# Shaping a nanobody against a surface-adhesin protein E-like domain

The target is a surface-adhesin protein E-like domain-containing protein from a Comamonadaceae bacterium.

Target sequence: MLAALALALGAGTVNAAAEWFTIVGDPRDPAVDTVQVDPTSIMGVGDLKLFKLRVNRQATRQNPRGVKFRSFESIAEVDCDRKAARYVRTQFYEAPLWQSSSTAVDYGTTTDSPMVFRAMEPNPADRIIRAVCTYR

Starting nanobody: QVQLQESGGGLVQAGGSLRLSCAASGSSISNAIVGWYRQAPGKLRELVAAIGRLGSTKYADSVKGRFTISRDNAKNTVYLQMNSLKAEDTAVYYCNAGGFIGMRQYKYWGQGTQVTVSS

Predicted structure:
Amino acid sequence: MLAALALALGAGTVNAAAEWFTIVGDPRDPAVDTVQVDPTSIMGVGDLKLFKLRVNRQATRQNPRGVKFRSFESIAEVDCDRKAARYVRTQFYEAPLWQSSSTAVDYGTTTDSPMVFRAMEPNPADRIIRAVCTYR
Amino acid sequence: QVQLQESGGGLVQAGGSLRLSCAASGSSISNAIVGWYRQAPGKLRELVAAIGRLGSTKYADSVKGRFTISRDNAKNTVYLQMNSLKAEDTAVYYCNAGGFIGMRQYKYWGQGTQVTVSS
Repeated sequence: MLAALALALGAGTVNAAAEWFTIVGDPRDPAVDTVQVDPTSIMGVGDLKLFKLRVNRQATRQNPRGVKFRSFESIAEVDCDRKAARYVRTQFYEAPLWQSSSTAVDYGTTTDSPMVFRAMEPNPADRIIRAVCTYR
Repeated sequence: QVQLQESGGGLVQAGGSLRLSCAASGSSISNAIVGWYRQAPGKLRELVAAIGRLGSTKYADSVKGRFTISRDNAKNTVYLQMNSLKAEDTAVYYCNAGGFIGMRQYKYWGQGTQVTVSS
């Protein structure tokens, strides 16, 4: 009666794991501003794409909603024609390098969450968009 | 898990109209990018229209001005209004949603609905 659920879920998934692609910074150094994109997360329909990115900041910052963080991981949507991206959902971490406890913010369909980077040089926004929109 | 159920296909005379629906269940698709694709016999599947989470829309050149994609997040449904239908629009129409639940990505297809345009 039960369908033969495939037990072939062994170590096969490890072979396909993608590494984070570094736009700027050094993902091993908590003191350096770092931005990475997960190339395996890129999906979309035509010029509209979703993707994951993660960011480490060299100092604790606070978002407009009062959440303190050193690092975050986000889902973002990009319109490749307009060359603009916005956050969909962000997991904010108080520790650097995407560790320990976190607070999630879901932006839903609001327009007040543009993907912009303040006080980060070189500024990664255009590089992120180019990387996601030209991937494959 | 998200399940997509398409409806609204059928037989229609050239020049007529149909409205396809893609209803999602299991989870909200309000943060998803949703597309309508079609595949005619002997042809490759092609993108027809797409809608982003904030309502941005994209259309294939062959359907611009005749088809309109829209979403109703309260009903967890995406629509394709097809006007001025032509024989070349005959195909199986599929909807596709790509999105995230939490930080876990998903991509699901509907089963397809047949649209047949007679002369």

The site lies mostly across the target's strands. Its hydrophobic residues, including Met43, Val45, Leu48, Leu50 and Ile75, sit alongside charged ones such as Lys52, Glu77, Asp79 and Arg86, with a loop contributing Gly108 and Thr109. Both chains are numbered sequentially, without an antibody numbering scheme.

All structures and changes in binding here are computed predictions rather than measurements. Each step mutates the working design, the best nanobody so far.

## The CDR loops and the target's strands

Step 1. What happens when the starting nanobody receives N31H in CDR1 and R53Q in CDR2?

Result: Predicted binding is essentially unchanged, and neither mutation is kept. Residue 31 moves from target Val88 to Gly108. Gln53 gives up arginine's salt bridge to target Glu77, but retains the backbone hydrogen bond to it and bonds to Arg86. The salt bridge therefore seems replaceable.

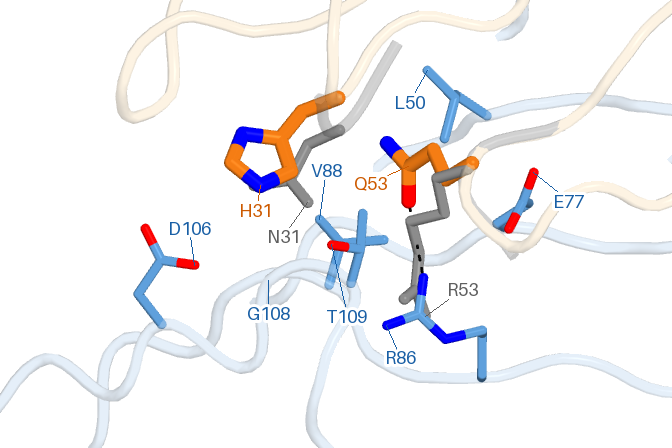
R53Q and N31H near target Glu77, Arg86, Val88 and Gly108, with old side chains gray, new ones orange and target residues blue. The close-ups each come from a single predicted structure, whose polar contacts are dashed; the text counts only contacts that most of the models share.

Step 2. How does the design fare with I33M in CDR1 and L54N in CDR2?

Result: Predicted affinity decreases sharply. Met33 keeps isoleucine's contacts and adds target Glu77, while Asn54 loses leucine's packing on target Thr109. Binder Phe100 also leaves target Met43, and binder Arg53 approaches the like-charged target Arg86. The longer methionine may shift the fit, though either mutation could be responsible.

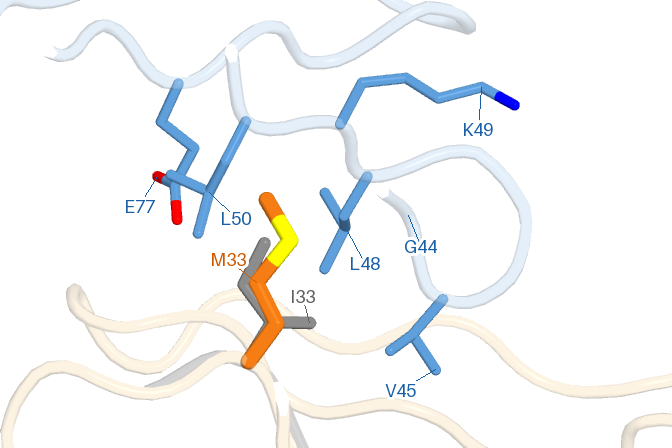
I33M beside target Val45, Leu48, Leu50 and Glu77, with the old binder laid onto the new pose.

Step 3. What does F100I do in CDR3?

Result: Predicted binding holds level, so Phe100 stays. Its ring lies against target Met43, Leu50, Lys52 and Ile75, whereas isoleucine meets Ile75, Val88 and Arg89. New hydrogen bonds from binder Gln105 and Lys107 to the target backbone may help offset the missing ring.

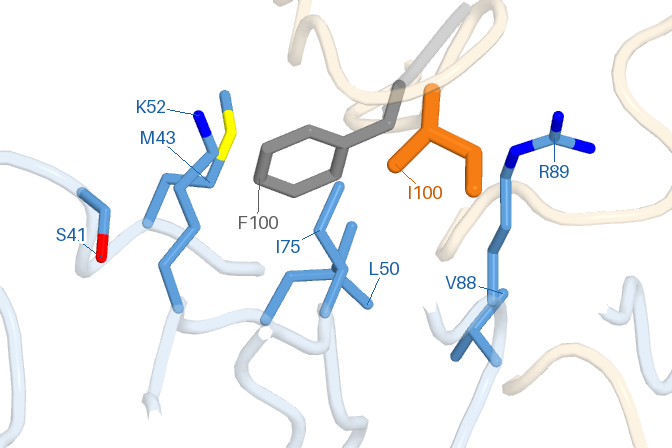
F100I among target Met43, Leu50, Ile75, Val88 and Arg89.

Step 4. What follows from placing tyrosines in CDR2 and CDR3, as L54Y and F100Y?

Result: Predicted affinity is about the same, and the pair is set aside. Tyr54 spreads over target Glu77, Arg86, Thr109 and Thr110, hydrogen-bonding to Ser113 and the Tyr87 backbone. Tyr100 preserves the ring's packing and bonds to the backbone of target Ser41. These bonds may only repay the cost of taking polar groups out of water.

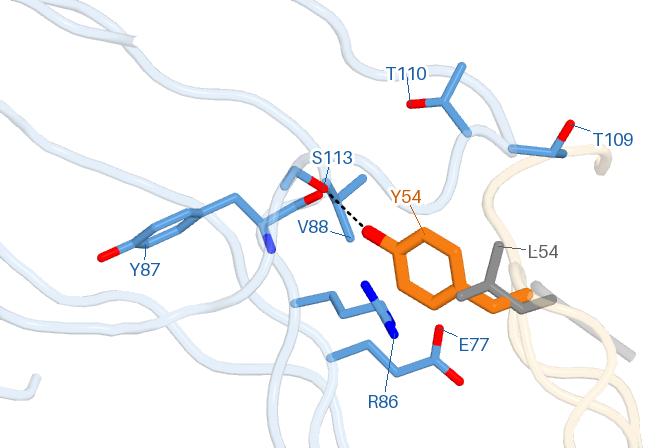
L54Y with target Glu77, Arg86, Tyr87, Thr109 and Ser113.

Step 5. What is the effect of Y106E in CDR3?

Result: The variant is predicted to bind more weakly. Both side chains only graze target Met43, so direct contacts do not explain this. Binder Met103 loses its backbone hydrogen bond to target Lys52, and binder Asn31 leaves target Val88, suggesting an indirect effect on how the loops sit.

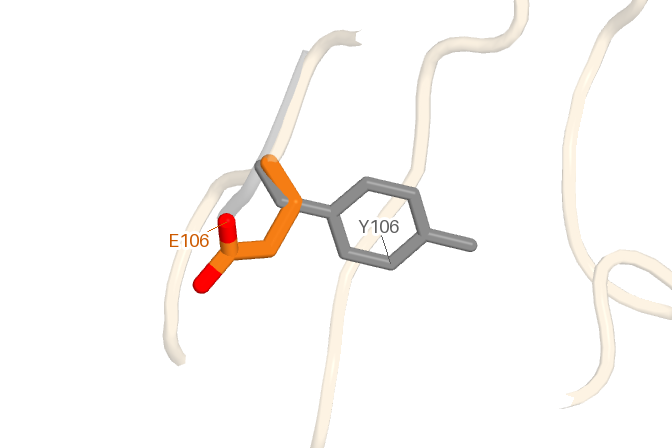
Y106E, with no target residue near enough to be drawn.

Step 6. How do I33P in CDR1 and A50R, G52A and S56A in CDR2 act together?

Result: Predicted binding is greatly reduced, and the variant cannot be placed reliably on the target. Ile33 and Ala50 both rest on target Val45 in the working design. Proline might distort the backbone, or arginine might crowd that hydrophobic spot, but the four effects cannot be separated.

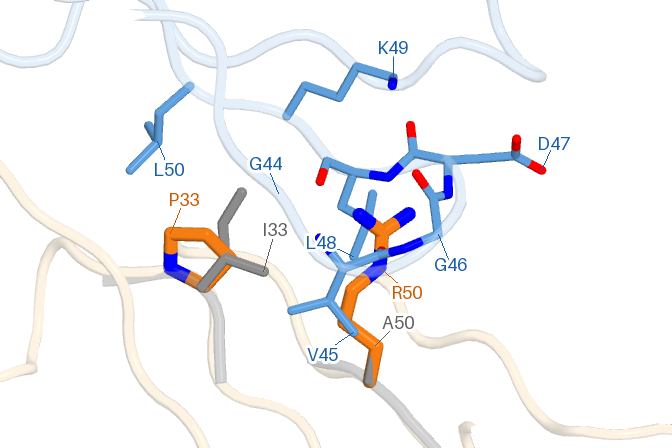
I33P and A50R laid onto the earlier design's pose, near target Val45, Leu48 and Leu50.

## Around target Glu77 and Met43

Step 7. What does R53V alone do in CDR2?

Result: Predicted affinity increases, and R53V enters the working design. Arginine's salt bridge to target Glu77 disappears, as do its bonds to the Tyr87 and Gly108 backbones. Valine keeps the backbone hydrogen bond to target Glu77 and nestles against Leu50 and Val88, while binder Leu54 gains contact with target Arg86. A compact hydrophobic side chain apparently suits this spot better than a long charged one.

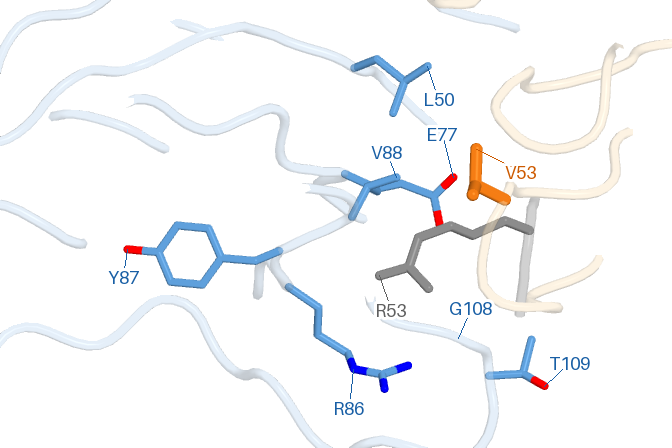
R53V among target Leu50, Glu77, Arg86 and Val88.

Step 8. How does the design respond to Q105P in CDR3?

Result: There is no appreciable change in predicted binding, and Gln105 remains. Glutamine lies against target Met43 and bonds to the Thr40 backbone, whereas proline only brushes Met43. Those contacts seem to contribute little overall.

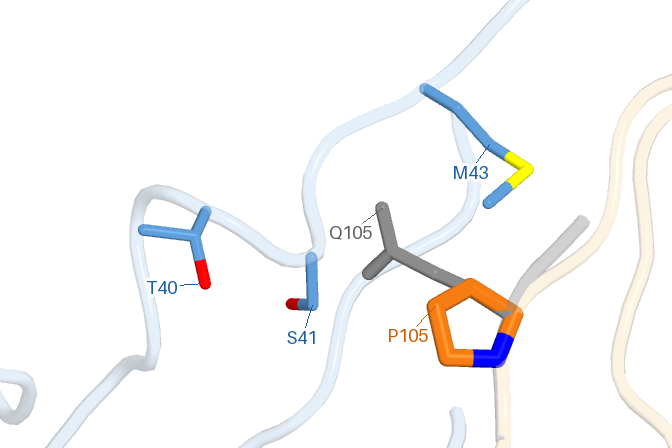
Q105P beside target Thr40, Ser41 and Met43.

Step 9. What comes of L54V, S56Y and K58E in CDR2, with N96D in CDR3?

Result: Predicted binding is reduced. Val54 still meets target Arg86, Tyr56 adds contact with target Asp79, and residue 96 remains peripheral. Glu58, however, loses lysine's salt bridges to target Asp79 and Asp81 and settles beside the negatively charged Asp47, bonding to its backbone. Reversing a charge in this acidic region is a plausible cause, though it is not tested alone.

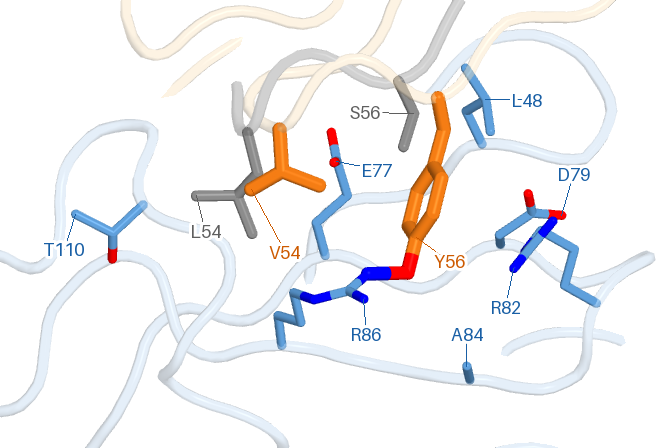
L54V and S56Y near target Leu48, Glu77, Asp79 and Arg86.

Step 10. What happens with I33V in CDR1 and G98Q in CDR3?

Result: This variant is predicted to bind more tightly, and both mutations are carried forward. The smaller Val33 still covers target Val45, Leu48 and Leu50 but no longer reaches Lys49 or Glu77. Where glycine hardly meets the target, Gln98 lies against its Met43 and Gly44 and hydrogen-bonds to the Gly44 backbone. Filling that space may explain the gain, although valine could share the credit.

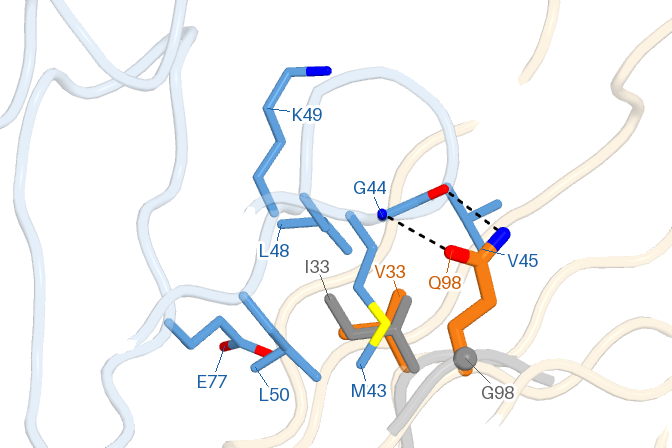
I33V and G98Q with target Met43, Gly44, Val45, Leu48 and Leu50.

## The flanks of the site and the Val45 patch

Step 11. What is the combined effect of N31Y in CDR1, L54S in CDR2, and G99Q and M103W in CDR3?

Result: Predicted binding is improved, and all four join the working design. Tyr31 trades target Val88 for Asp106, Gly108 and Thr109, hydrogen-bonding to Asp106. Trp103 keeps methionine's contacts with target Glu73, Ile75 and Gln91 and adds Lys52, Ser74 and Arg89. Ser54 gains a backbone hydrogen bond to target Glu77, while Gln99 makes little contact. The broad aromatic rings may help by covering more surface, but no single mutation can be credited.

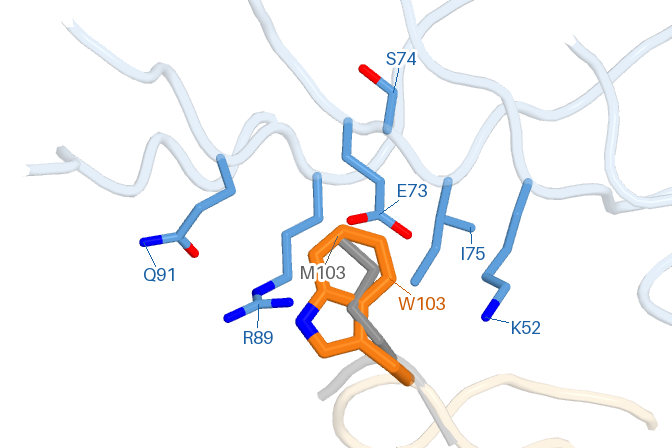
M103W with target Lys52, Glu73, Ser74, Ile75, Arg89 and Gln91.

Step 12. What does G35R do in CDR1?

Result: Predicted affinity decreases. Glycine just skims target Val45. Arginine bonds to the backbone of target Leu48, but binder Val33 loses its packing on target Val45 and Leu48. The added bulk probably pries this hydrophobic patch apart, costing more than the bond returns.

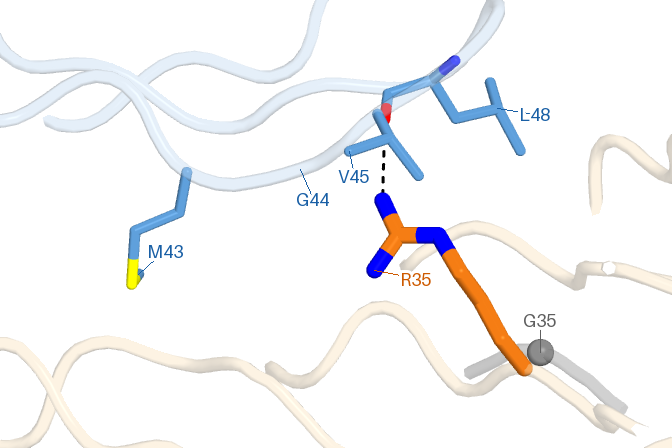
G35R near target Met43, Gly44, Val45 and Leu48.

Step 13. How does K58H in CDR2 compare?

Result: Predicted affinity stays roughly where it is, and Lys58 is retained. Histidine replaces the salt bridges with a hydrogen bond to target Asp79 and packing against Asp81, while still touching Leu48. This acidic region seems to accept a polar partner without a full positive charge.

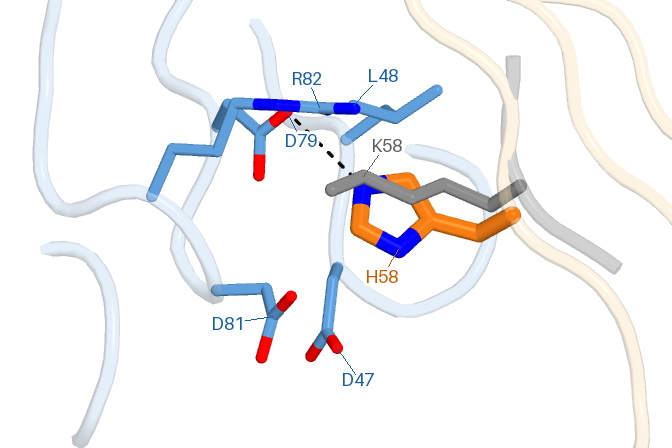
K58H beside target Leu48, Asp79 and Asp81.

Step 14. What follows from S30I and G35N in CDR1, with I51W and G52Y in CDR2?

Result: The nanobody is predicted to bind much more weakly. Tyr52 presses against target Leu48 and Glu77 and bonds to the Val45 backbone, but the other new side chains find no lasting contact. Binder Val33 again separates from target Val45 and Leu48. The resemblance to step 12 points toward position 35, though the large aromatic residues may also interfere.

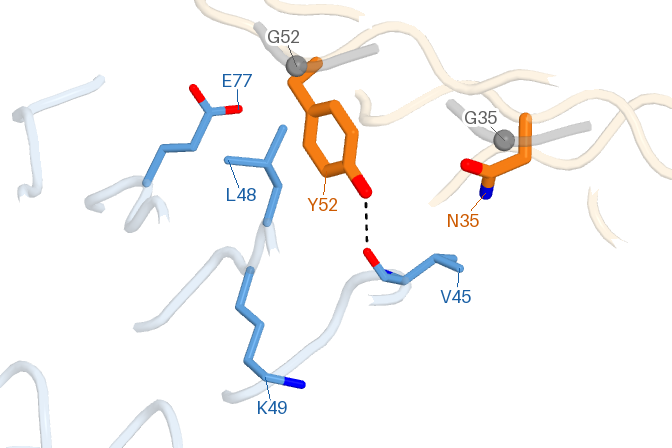
G52Y and G35N near target Val45, Leu48, Lys49 and Glu77.

Step 15. What happens when two glycines are replaced, by G52N in CDR2 and G102Y in CDR3?

Result: Predicted binding is effectively unchanged, so both glycines stay. Asn52 makes closer contact with target Leu48 and Glu77 and hydrogen-bonds to the latter. Tyr102, like glycine, scarcely reaches target Ile75 and Arg89. Position 52 apparently has room for a modest side chain, with no evident benefit.

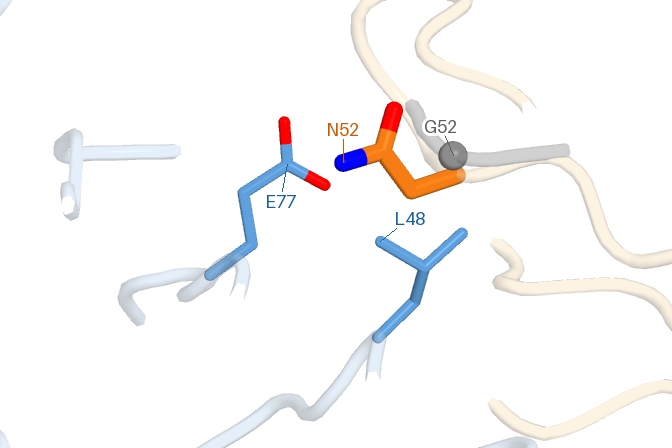
G52N beside target Leu48 and Glu77.

Step 16. What is the effect of W103Q in CDR3?

Result: Predicted affinity is much the same, and Trp103 remains. Tryptophan's broad packing, including target Glu73, Ile75 and Arg89, gives way to a hydrogen bond with Lys52. The contacts do not readily explain this tolerance, which cautions against attributing the gain in step 11 to tryptophan alone.

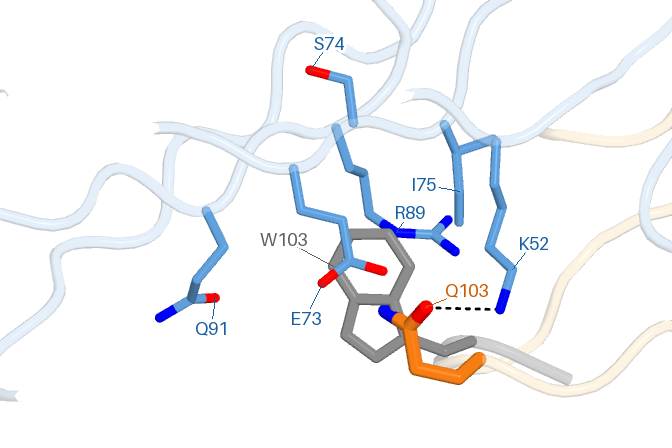
W103Q among target Lys52, Glu73, Ile75 and Arg89.

Step 17. How does the design fare with Y31W, V33L and G35L in CDR1, plus V53H in CDR2?

Result: Predicted affinity decreases steeply. Trp31 lacks tyrosine's bond to target Asp106, and Leu33 holds target Leu48 but loses Val45 and Leu50. Leu35 adds little contact, while His53 keeps the backbone bond to target Glu77 and shifts to Val88 and Gly108. Binder Ala50 also leaves target Val45, so the larger side chains may together unseat the hydrophobic patch.

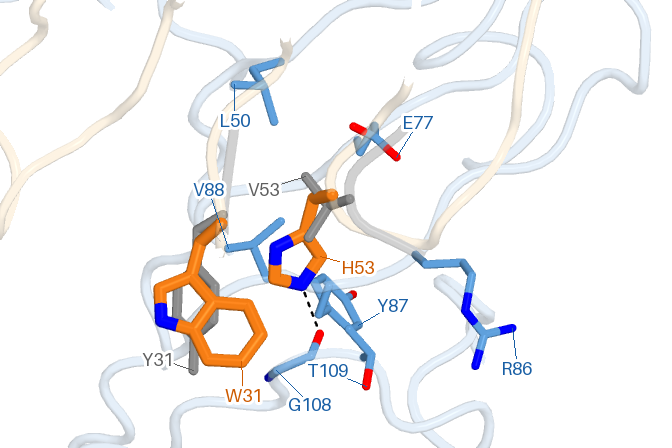
V53H and Y31W near target Leu50, Glu77, Val88 and Gly108.

Step 18. What comes of Y31F and G35N in CDR1, with I51L and G52A in CDR2?

Result: Predicted binding is strongly reduced. Phe31 has no hydroxyl to bond with target Asp106. Ala52 rests on target Leu48, while Asn35 and Leu51 offer almost no contact. Binder Val33, Tyr37 and Leu47 all lose target Val45. Replacing Gly35 is again a likely contributor, although its effect is not isolated here.

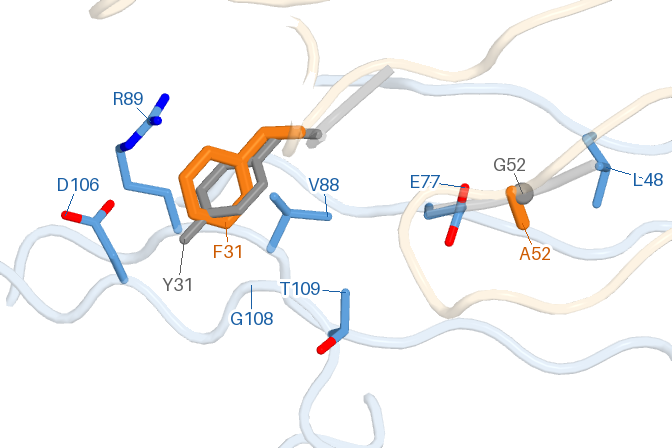
Y31F and G52A with target Leu48, Glu77, Asp106 and Gly108.

## The whole interface

The best design is the one reached in step 11, carrying N31Y, I33V, R53V, L54S, G98Q, G99Q and M103W. It is predicted to bind far more tightly than the starting nanobody, and its interface is modelled with confidence.

Final nanobody: QVQLQESGGGLVQAGGSLRLSCAASGSSISYAVVGWYRQAPGKLRELVAAIGVSGSTKYADSVKGRFTISRDNAKNTVYLQMNSLKAEDTAVYYCNAQQFIGWRQYKYWGQGTQVTVSS

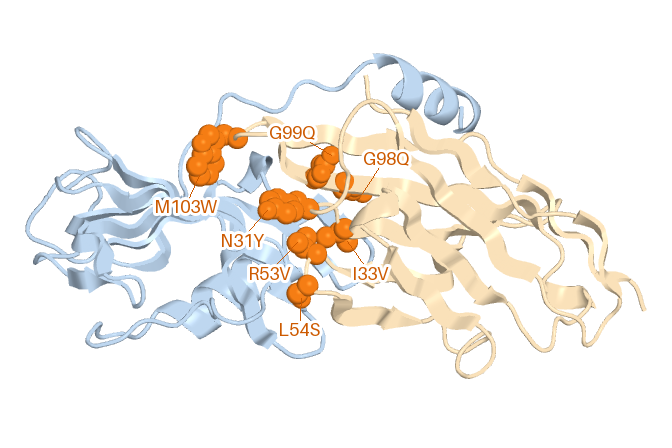
The final complex, with the target pale blue, the binder pale orange and side chains that differ from the start as orange spheres.

The predictions favor a close hydrophobic fit around target Val45, supplied by binder Val33, Tyr37, Leu47 and Ala50, with glycine at position 35. The clearest single gain comes from a compact hydrophobic valine at binder position 53 that preserves the backbone bond to target Glu77. Lysine or histidine at binder position 58 suits target Asp79 and Asp81.

Two hydrogen-bonding side chains are favored as parts of combinations: Gln98 facing target Gly44, and Tyr31 facing target Asp106. Binder Phe100 and Trp103 cover the surface around target Ile75, though isoleucine or tyrosine at 100 and glutamine at 103 appear to serve about as well.

The predictions argue against replacing binder Gly35 or putting glutamate at binder position 106. Less certainly, they disfavor methionine, leucine or proline at 33, arginine at 50 and a negative charge at 58. Across these designs, preserving the fit around target Val45 appears to matter more than adding hydrogen bonds.